The surface covered by the nanobody in this study lay on a bacterial protein of the Sua5/YciO/YrdC/YwlC family. It comprised two helical stretches, far apart in sequence, together with neighboring loop and strand residues. All structures and binding effects described here were predicted by computation, not measured.

The target sequence was: MHTVLLAQTDTTVGFLSQDARKLALIKERPDNKPFIQSFDSLQRYSEMGGRVPQKFKNRVRRSKAKTFVINNRSIRIVSSGEHHHLLKQYGWLYSTSANAKGCAFERGFAQSQADIVVEDSRGLYEGKPSSIYRLNAKQIKRLR

The starting nanobody was: EVQLVESGGGLVQAGGSLRLSCVASGITIENRNIAWYRQPPGNERDWVATINKRKPVPADSVKGRFTVSRDNAKNTLYLQMNSLEPEDTATYYCWDRDDGIWGQGTLVTVSS

A model of the two together, with the target as the first chain:
Amino acid sequence: MHTVLLAQTDTTVGFLSQDARKLALIKERPDNKPFIQSFDSLQRYSEMGGRVPQKFKNRVRRSKAKTFVINNRSIRIVSSGEHHHLLKQYGWLYSTSANAKGCAFERGFAQSQADIVVEDSRGLYEGKPSSIYRLNAKQIKRLR
Amino acid sequence: EVQLVESGGGLVQAGGSLRLSCVASGITIENRNIAWYRQPPGNERDWVATINKRKPVPADSVKGRFTVSRDNAKNTLYLQMNSLEPEDTATYYCWDRDDGIWGQGTLVTVSS
């Protein structure tokens, strides 16, 4: 999937795609910098080779607006809500904030860069960033 | 090889008009996402306007004054700039989203 979407995520308005290179070009960001990968379920993450220790699966499955760093990959599980419905159509998408490099969100720019604009009753606006946690076999530790 | 070549820049008095061209080769511009950016002297590059499959979208700072359009037969993108202000002085670039290609730029100077 090479389409660039503009949508309100579970945190903030974002650009979404399965094509990380297109997102990197829009953000003027080096190709080697990973984007957050959002999944419609923990099962989807597991089907794609991801692993979460059994003792943490329910915490990850029930998480809201949390990004987990697992083996240097930033991932998010979005199991419910309006953003889940969008993710379910694709299974997973890379995501990043919908702003030009060094700028705040501006609707004109964001709409100009997207192939498809997905707008639900929430509208499109700059929201709070997710919490970030490192997850390994022993612990979940908050990083920010 | 994908190339974008801008032209049409120059010196113009405030209140004047200018039309920039961006000729593409190595790609077909029809239905592509192609944008105009500008870099004022000593400043960061700013988005000016984009044409995509859905519609042309100008930045708020130029809305009503600048119009982006394309001529598919000539494989050319245009930026019509009206009611120019000294703050519009910049090097103007076209940029192709899908391949990440920039043109070389064309200088527009708006005098008081």

Residues are numbered sequentially along each chain, not by an antibody scheme. In the starting model, the binder's CDR3 lay against the target helix bearing Arg21, Lys22, Leu25 and Ile26, and also reached Gln113 and Asp115. CDR1, CDR2 and part of the framework covered the target segment from Glu106 to Asp115. Each step introduced one or two mutations into the baseline, the best design up to that point.

In step 1, predicted affinity after Thr50Ile was greatly reduced. The binder's Thr50, in CDR2, had both packed against and hydrogen-bonded to the target's Ser112. Isoleucine keeps the branched shape of threonine but replaces the hydroxyl with a larger, nonpolar group. The variant could not be placed confidently on the target, which suggested that this position needed a small or polar side chain.

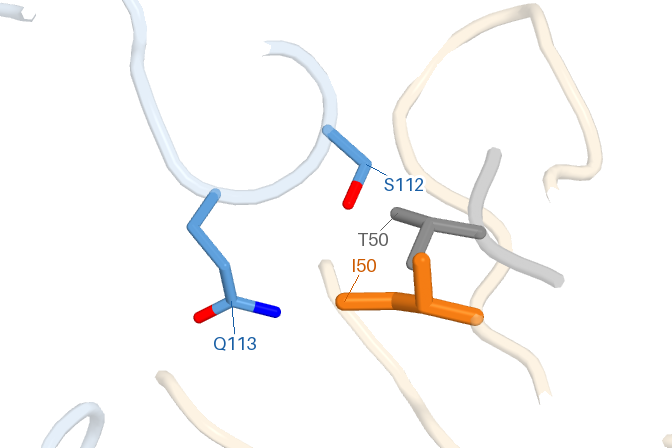
Thr50Ile is shown beside the target's Ser112 and Gln113, with the old side chain in gray, the new one in orange and target residues in blue. Each close-up shows one of several predicted models, with close polar atoms joined by dashes; the text counts only contacts that most of the models share.

The Asp98Ser/Gly100Tyr variant of step 2 looked, in the model, like a far worse binder than the baseline. In CDR3, Asp98 had formed a salt bridge with the target's Lys22 and a backbone hydrogen bond to Arg21, while Gly100 only grazed Leu25. The pair removed a favorable charge and added a large ring, and no reliable complex emerged. Either change could have been responsible.

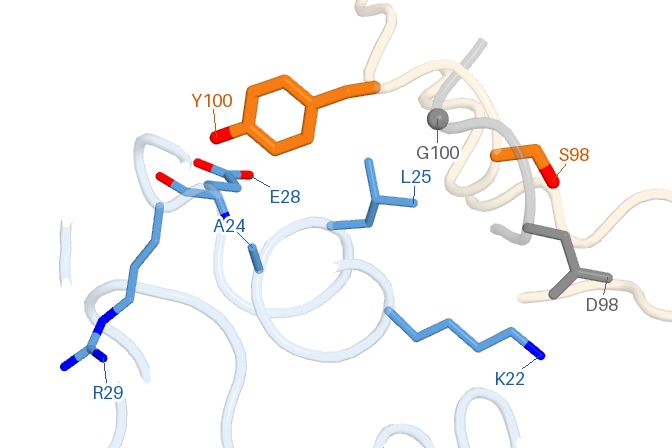
Asp98Ser/Gly100Tyr is shown with the target's Lys22, Leu25 and nearby residues.

Step 3, Lys55Gly, gave what was predicted to be a better binder. Neither residue at this CDR2 position made a lasting contact with the target, so the contacts did not explain the gain. Glycine may have let the loop adopt a more favorable shape. Lys55Gly entered the baseline.

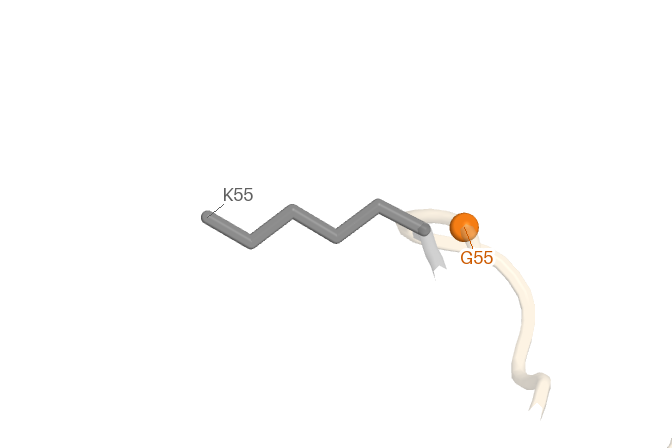
Lys55Gly is shown with no target residue close enough to be drawn.

Given Asp99Asn/Gly100Phe in step 4, the model expected severely diminished binding. The binder's Asp99 had hydrogen-bonded to the target's Arg21 through its backbone, an interaction that asparagine could in principle preserve. Nevertheless, the variant had no dependable binding mode. As in step 2, an aromatic ring had replaced Gly100, although a second mutation again obscured the cause.

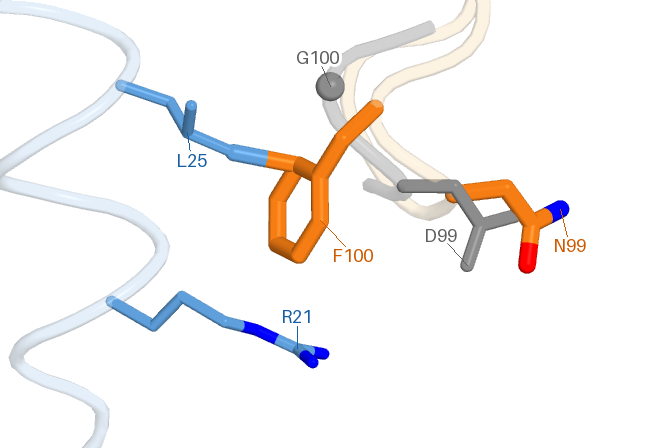
Asp99Asn/Gly100Phe is shown with the target's Arg21 and Leu25.

For predicted binding, Gly100Leu alone, in step 5, was very harmful. Leucine might seem a natural partner for the target's Leu25, which the glycine had brushed, but the model could no longer settle on a complex. Position 100 probably lacked room for a bulky side chain, or required a backbone conformation favored by glycine. Either explanation could also account for steps 2 and 4.

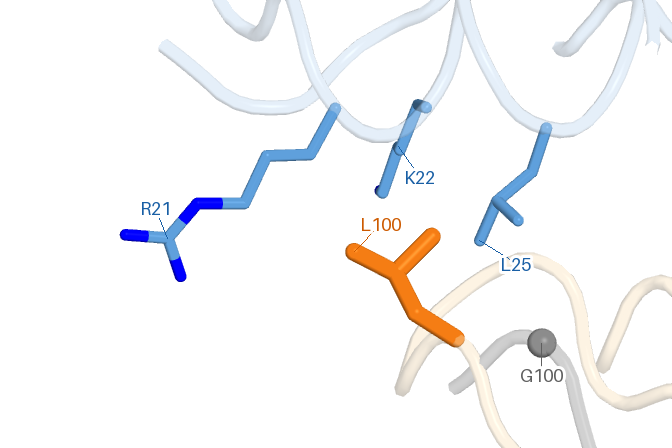
Gly100Leu is shown with the target's Arg21, Lys22 and Leu25.

In step 6, computed affinity after Thr50Leu/Trp95Glu fell sharply. The binder's Thr50 had rested against the target's Ser112, and Trp95, in CDR3, against Leu25 and Ile26. The variant, whose placement was uncertain, enlarged the first side chain and offered a carboxylate to two hydrophobic residues in place of the second. Both changes were chemically unpromising, and their effects could not be separated.

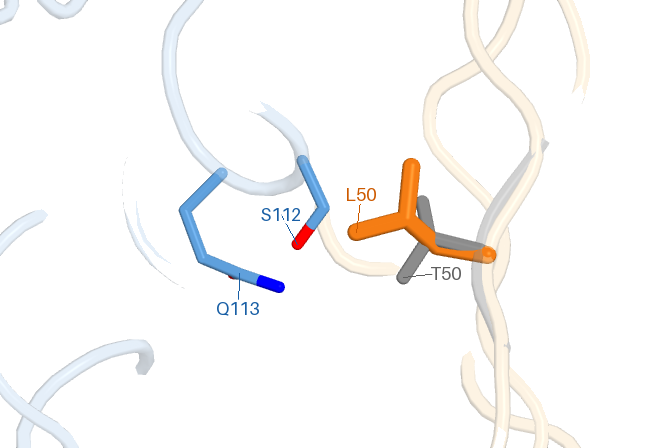
Thr50Leu is shown near the target's Ser112 and Gln113, with the variant laid onto the baseline's pose.

The Asn33Ile/Thr50Ser variant of step 7 was modelled as a better binder than the baseline. In CDR1, Asn33 had hydrogen-bonded to the backbone of the target's Ser112; Ile33 instead packed against Gln113. Ser50 formed hydrogen bonds to both Ser112 and Gln113, where the baseline's threonine had only packed against Ser112. Elsewhere, the binder's Asn52 gained a hydrogen bond to the backbone of Gln111 and its Asp60 gained a backbone hydrogen bond to Glu106, while its Trp47 lost contact with Ser112.

A small hydroxyl-bearing residue at position 50 plausibly let the binder sit closely against the polar helix, consistent with the results for isoleucine and leucine. Neither mutation was tested alone, however, so the credit belonged to the pair, and both were carried forward.

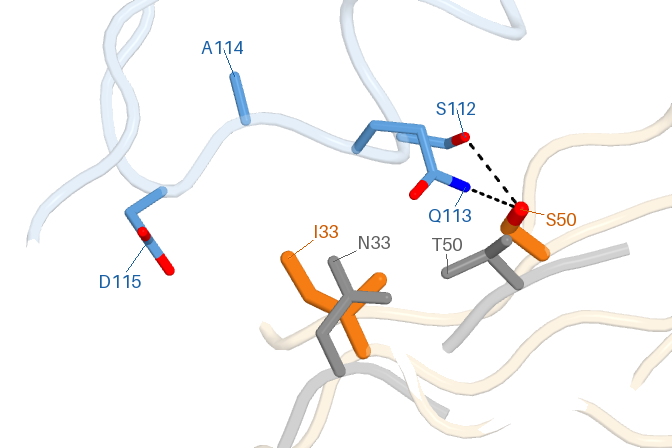
Asn33Ile/Thr50Ser is shown with the target's Ser112, Gln113, Ala114 and Asp115.

Step 8, Asp99Tyr, was predicted to be a roughly neutral change. The backbone hydrogen bond to the target's Arg21 disappeared, and the tyrosine made only glancing contact with Arg21 and Leu25. Position 99 thus appeared to need neither its charge nor that bond, and it accepted bulk that its neighbor at position 100 had not. The baseline kept Asp99.

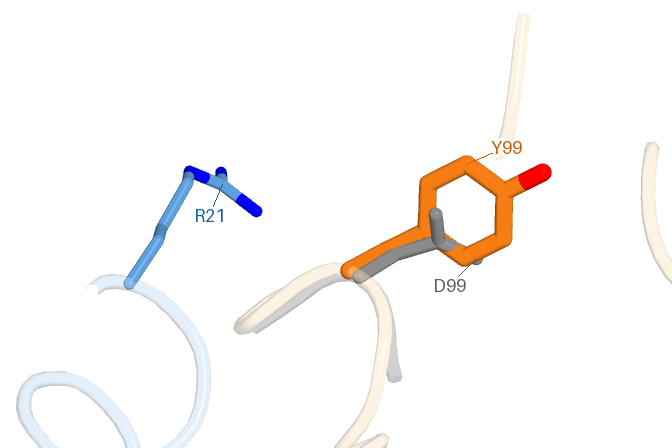
Asp99Tyr is shown with the target's Arg21.

Given Ala59Thr in step 9, the model expected essentially unaltered binding. Ala59, in CDR2, had scarcely reached the target's Glu106, whereas threonine formed a hydrogen bond to it. At the same time, the binder's Asp60 lost its backbone hydrogen bond to that residue. One bond had apparently been traded for another, and the mutation was not retained.

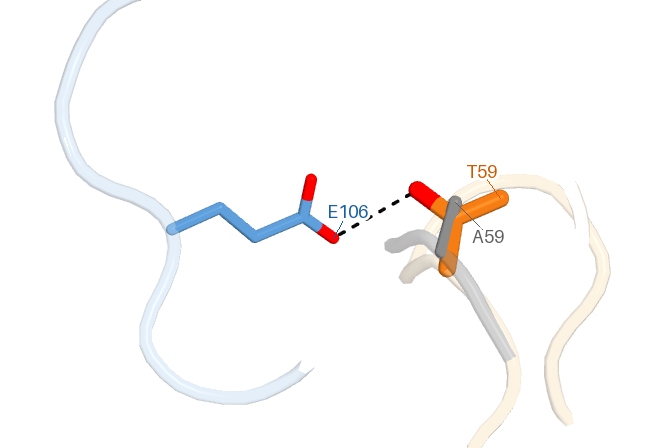
Ala59Thr is shown with the target's Glu106.

For predicted binding, Val57Trp in step 10 was beneficial. The CDR2 valine had packed against the target's Gly108 and Ser112. Tryptophan kept both contacts and extended to Gln111. A glycine in a helix leaves an exposed patch of backbone on which a flat ring can lie, and the indole probably covered this shallow surface more fully than valine could. Val57Trp joined the baseline.

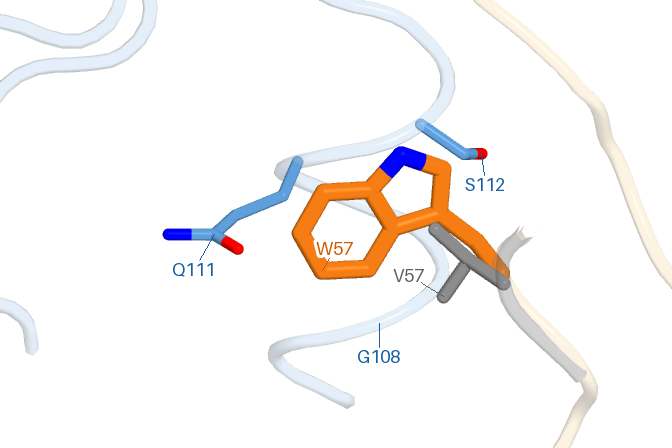
Val57Trp is shown with the target's Gly108, Gln111 and Ser112.

In step 11, predicted affinity after Arg54Leu/Gly100Leu was much lower. The binder's Arg54, in CDR2, had hydrogen-bonded to the backbone of the target's Gln111, Ala114 and Asp115, which a leucine side chain cannot do. No convincing complex was found. Because Gly100Leu had already had that effect by itself, the step revealed little about position 54.

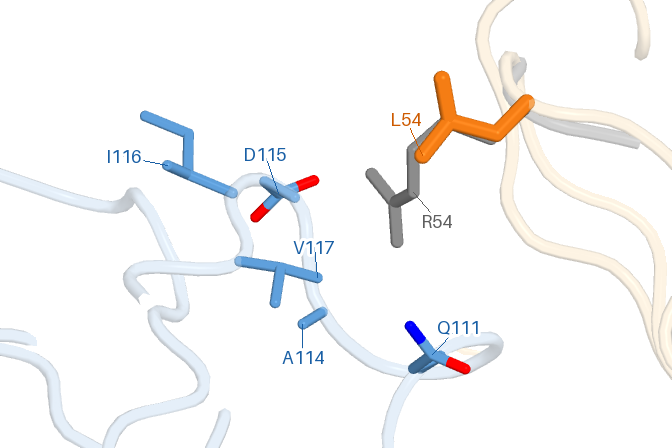
Arg54Leu is shown with the target's Gln111, Ala114, Asp115 and adjoining residues.

The Arg54Tyr/Arg97Glu variant of step 12 looked like a far weaker binder in the prediction. In CDR3, Arg97 had formed a salt bridge with the target's Asp115, hydrogen-bonded to the backbone of Gln113 and packed against Ile26, despite lying near the like charge of Lys22. Glutamate might have suited Lys22, but would be expected to repel Asp115. With both arginines gone, the binder had no well-defined position, and neither mutation could be singled out.

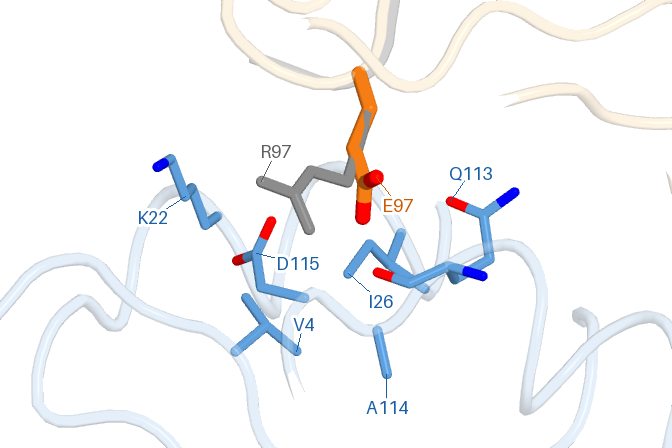
Arg97Glu is shown near the target's Lys22, Ile26, Gln113 and Asp115, with the variant laid onto the baseline's pose.

Step 13, Arg54Tyr/Ala59Asn, gave what was computed to be a worse binder. Tyr54 only skimmed the target's Asp115 and made none of the arginine's hydrogen bonds. Asn59 made no stable contact, and the binder's Trp47 and Asp60 both lost their hold on the target's Glu106. Contacts had therefore been lost in two places, and either loss could have contributed.

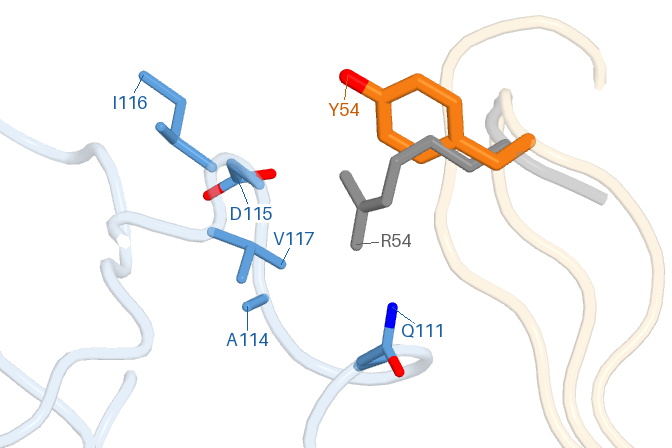
Arg54Tyr is shown with the target's Gln111, Ala114, Asp115 and adjoining residues.

Given Asn52Ser/Arg54Met in step 14, the model expected diminished binding. The binder's Asn52 had hydrogen-bonded to the backbone of the target's Gln111 and Ser112, but the shorter serine hardly reached Ser112. Methionine, though long and flexible like arginine, has no side-chain donors and found no steady partner. The result suggested that these CDR2 hydrogen bonds mattered as a group, without showing which mattered more.

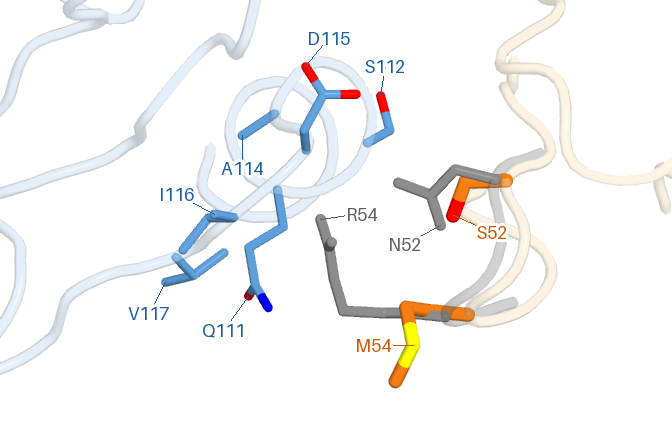
Asn52Ser/Arg54Met is shown with the target's Gln111, Ser112, Ala114 and Asp115 among the residues drawn.

For predicted binding, Arg97Ile in step 15 was highly damaging. Isoleucine could in principle still pack against the target's Ile26, but it could supply neither the salt bridge to Asp115 nor the hydrogen bond to Gln113, and the modelled complex became unreliable. This single mutation showed that hydrophobic character was no substitute for the arginine, even though it removed the positive charge near Lys22.

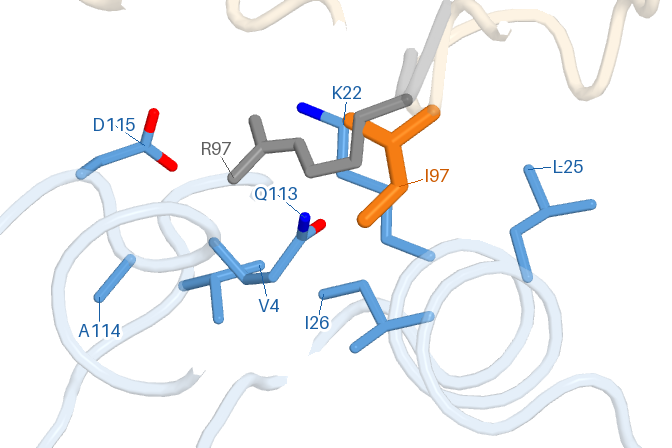
Arg97Ile is shown near the target's Lys22, Ile26, Gln113 and Asp115, with the variant laid onto the baseline's pose.

In step 16, computed affinity after Ala59Gly/Arg97Ser dropped steeply, and the binder could not be positioned with confidence. Ala59 had made only marginal contact with the target's Glu106, whereas Arg97 had linked Ile26 to Gln113 and Asp115. In light of step 15, losing the arginine was the likelier cause, although an effect of the glycine could not be excluded.

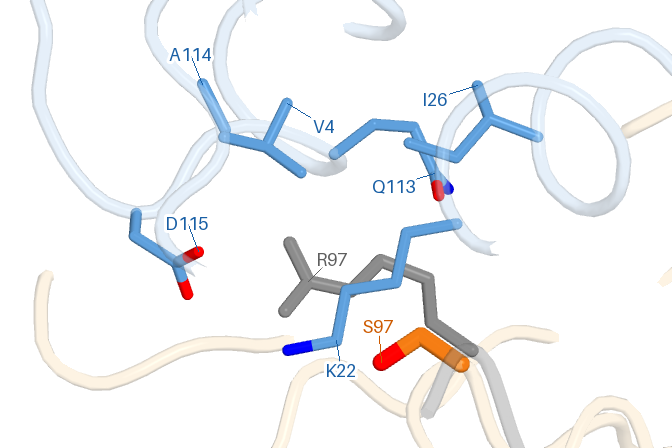
Arg97Ser is shown near the target's Lys22, Ile26, Gln113 and Asp115, with the variant laid onto the baseline's pose.

The Arg97Asn variant of step 17 was modelled as a far worse binder than the baseline. It adopted a different pose, in which Asn97 made a backbone hydrogen bond to the target's Lys57, outside the original site. Asparagine is polar but short and uncharged. Taken with the glutamate, isoleucine and serine variants, this suggested that position 97 required both reach and positive charge.

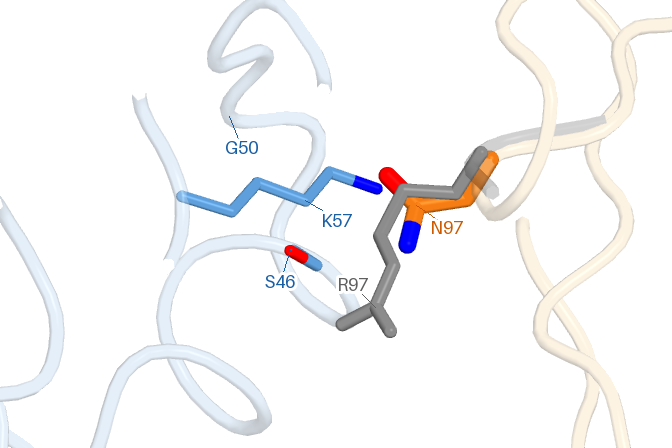
Arg97Asn is shown with the target's Ser46, Gly50 and Lys57, with the baseline binder laid onto the variant's pose.

The best design overall was the baseline reached in step 10, which carried Asn33Ile/Thr50Ser/Lys55Gly/Val57Trp. It was predicted to bind far better than the starting nanobody, and its interface was modelled with confidence.

Its sequence was: EVQLVESGGGLVQAGGSLRLSCVASGITIENRIIAWYRQPPGNERDWVASINKRGPWPADSVKGRFTVSRDNAKNTLYLQMNSLEPEDTATYYCWDRDDGIWGQGTLVTVSS

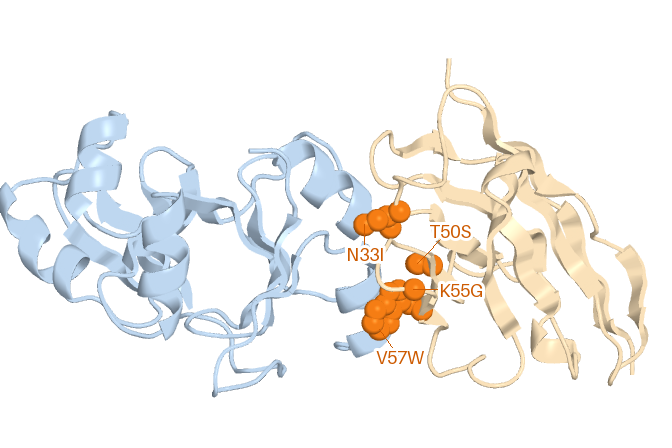
The whole final complex is shown with the target in pale blue, the binder in pale orange and the side chains that differ from the start as orange spheres.

The predictions favored a binder that gripped the target's Gln111 to Asp115 segment with long hydrogen-bond donors. The clearest requirement was arginine at binder position 97, paired with the target's Asp115. Arg54 and Asn52 supplied further bonds to the target backbone, although they were only ever replaced alongside another mutation. Along the adjoining helix, the predictions favored a small hydroxyl-bearing residue at binder position 50, together with isoleucine at 33, and a broad aromatic ring at 57 over the target's Gly108. On the other helix, the binder's Trp95 covered Leu25 and Ile26 and its Asp98 paired with Lys22, though neither was tested in isolation.

Glycine was preferred at binder position 55, for reasons the contacts did not reveal, while tyrosine at 99 and threonine at 59 made little difference. The changes to avoid, according to the predictions, were a larger hydrophobic residue at position 50, a bulky replacement for Gly100, removal of the CDR2 hydrogen-bond donors, and loss of Arg97.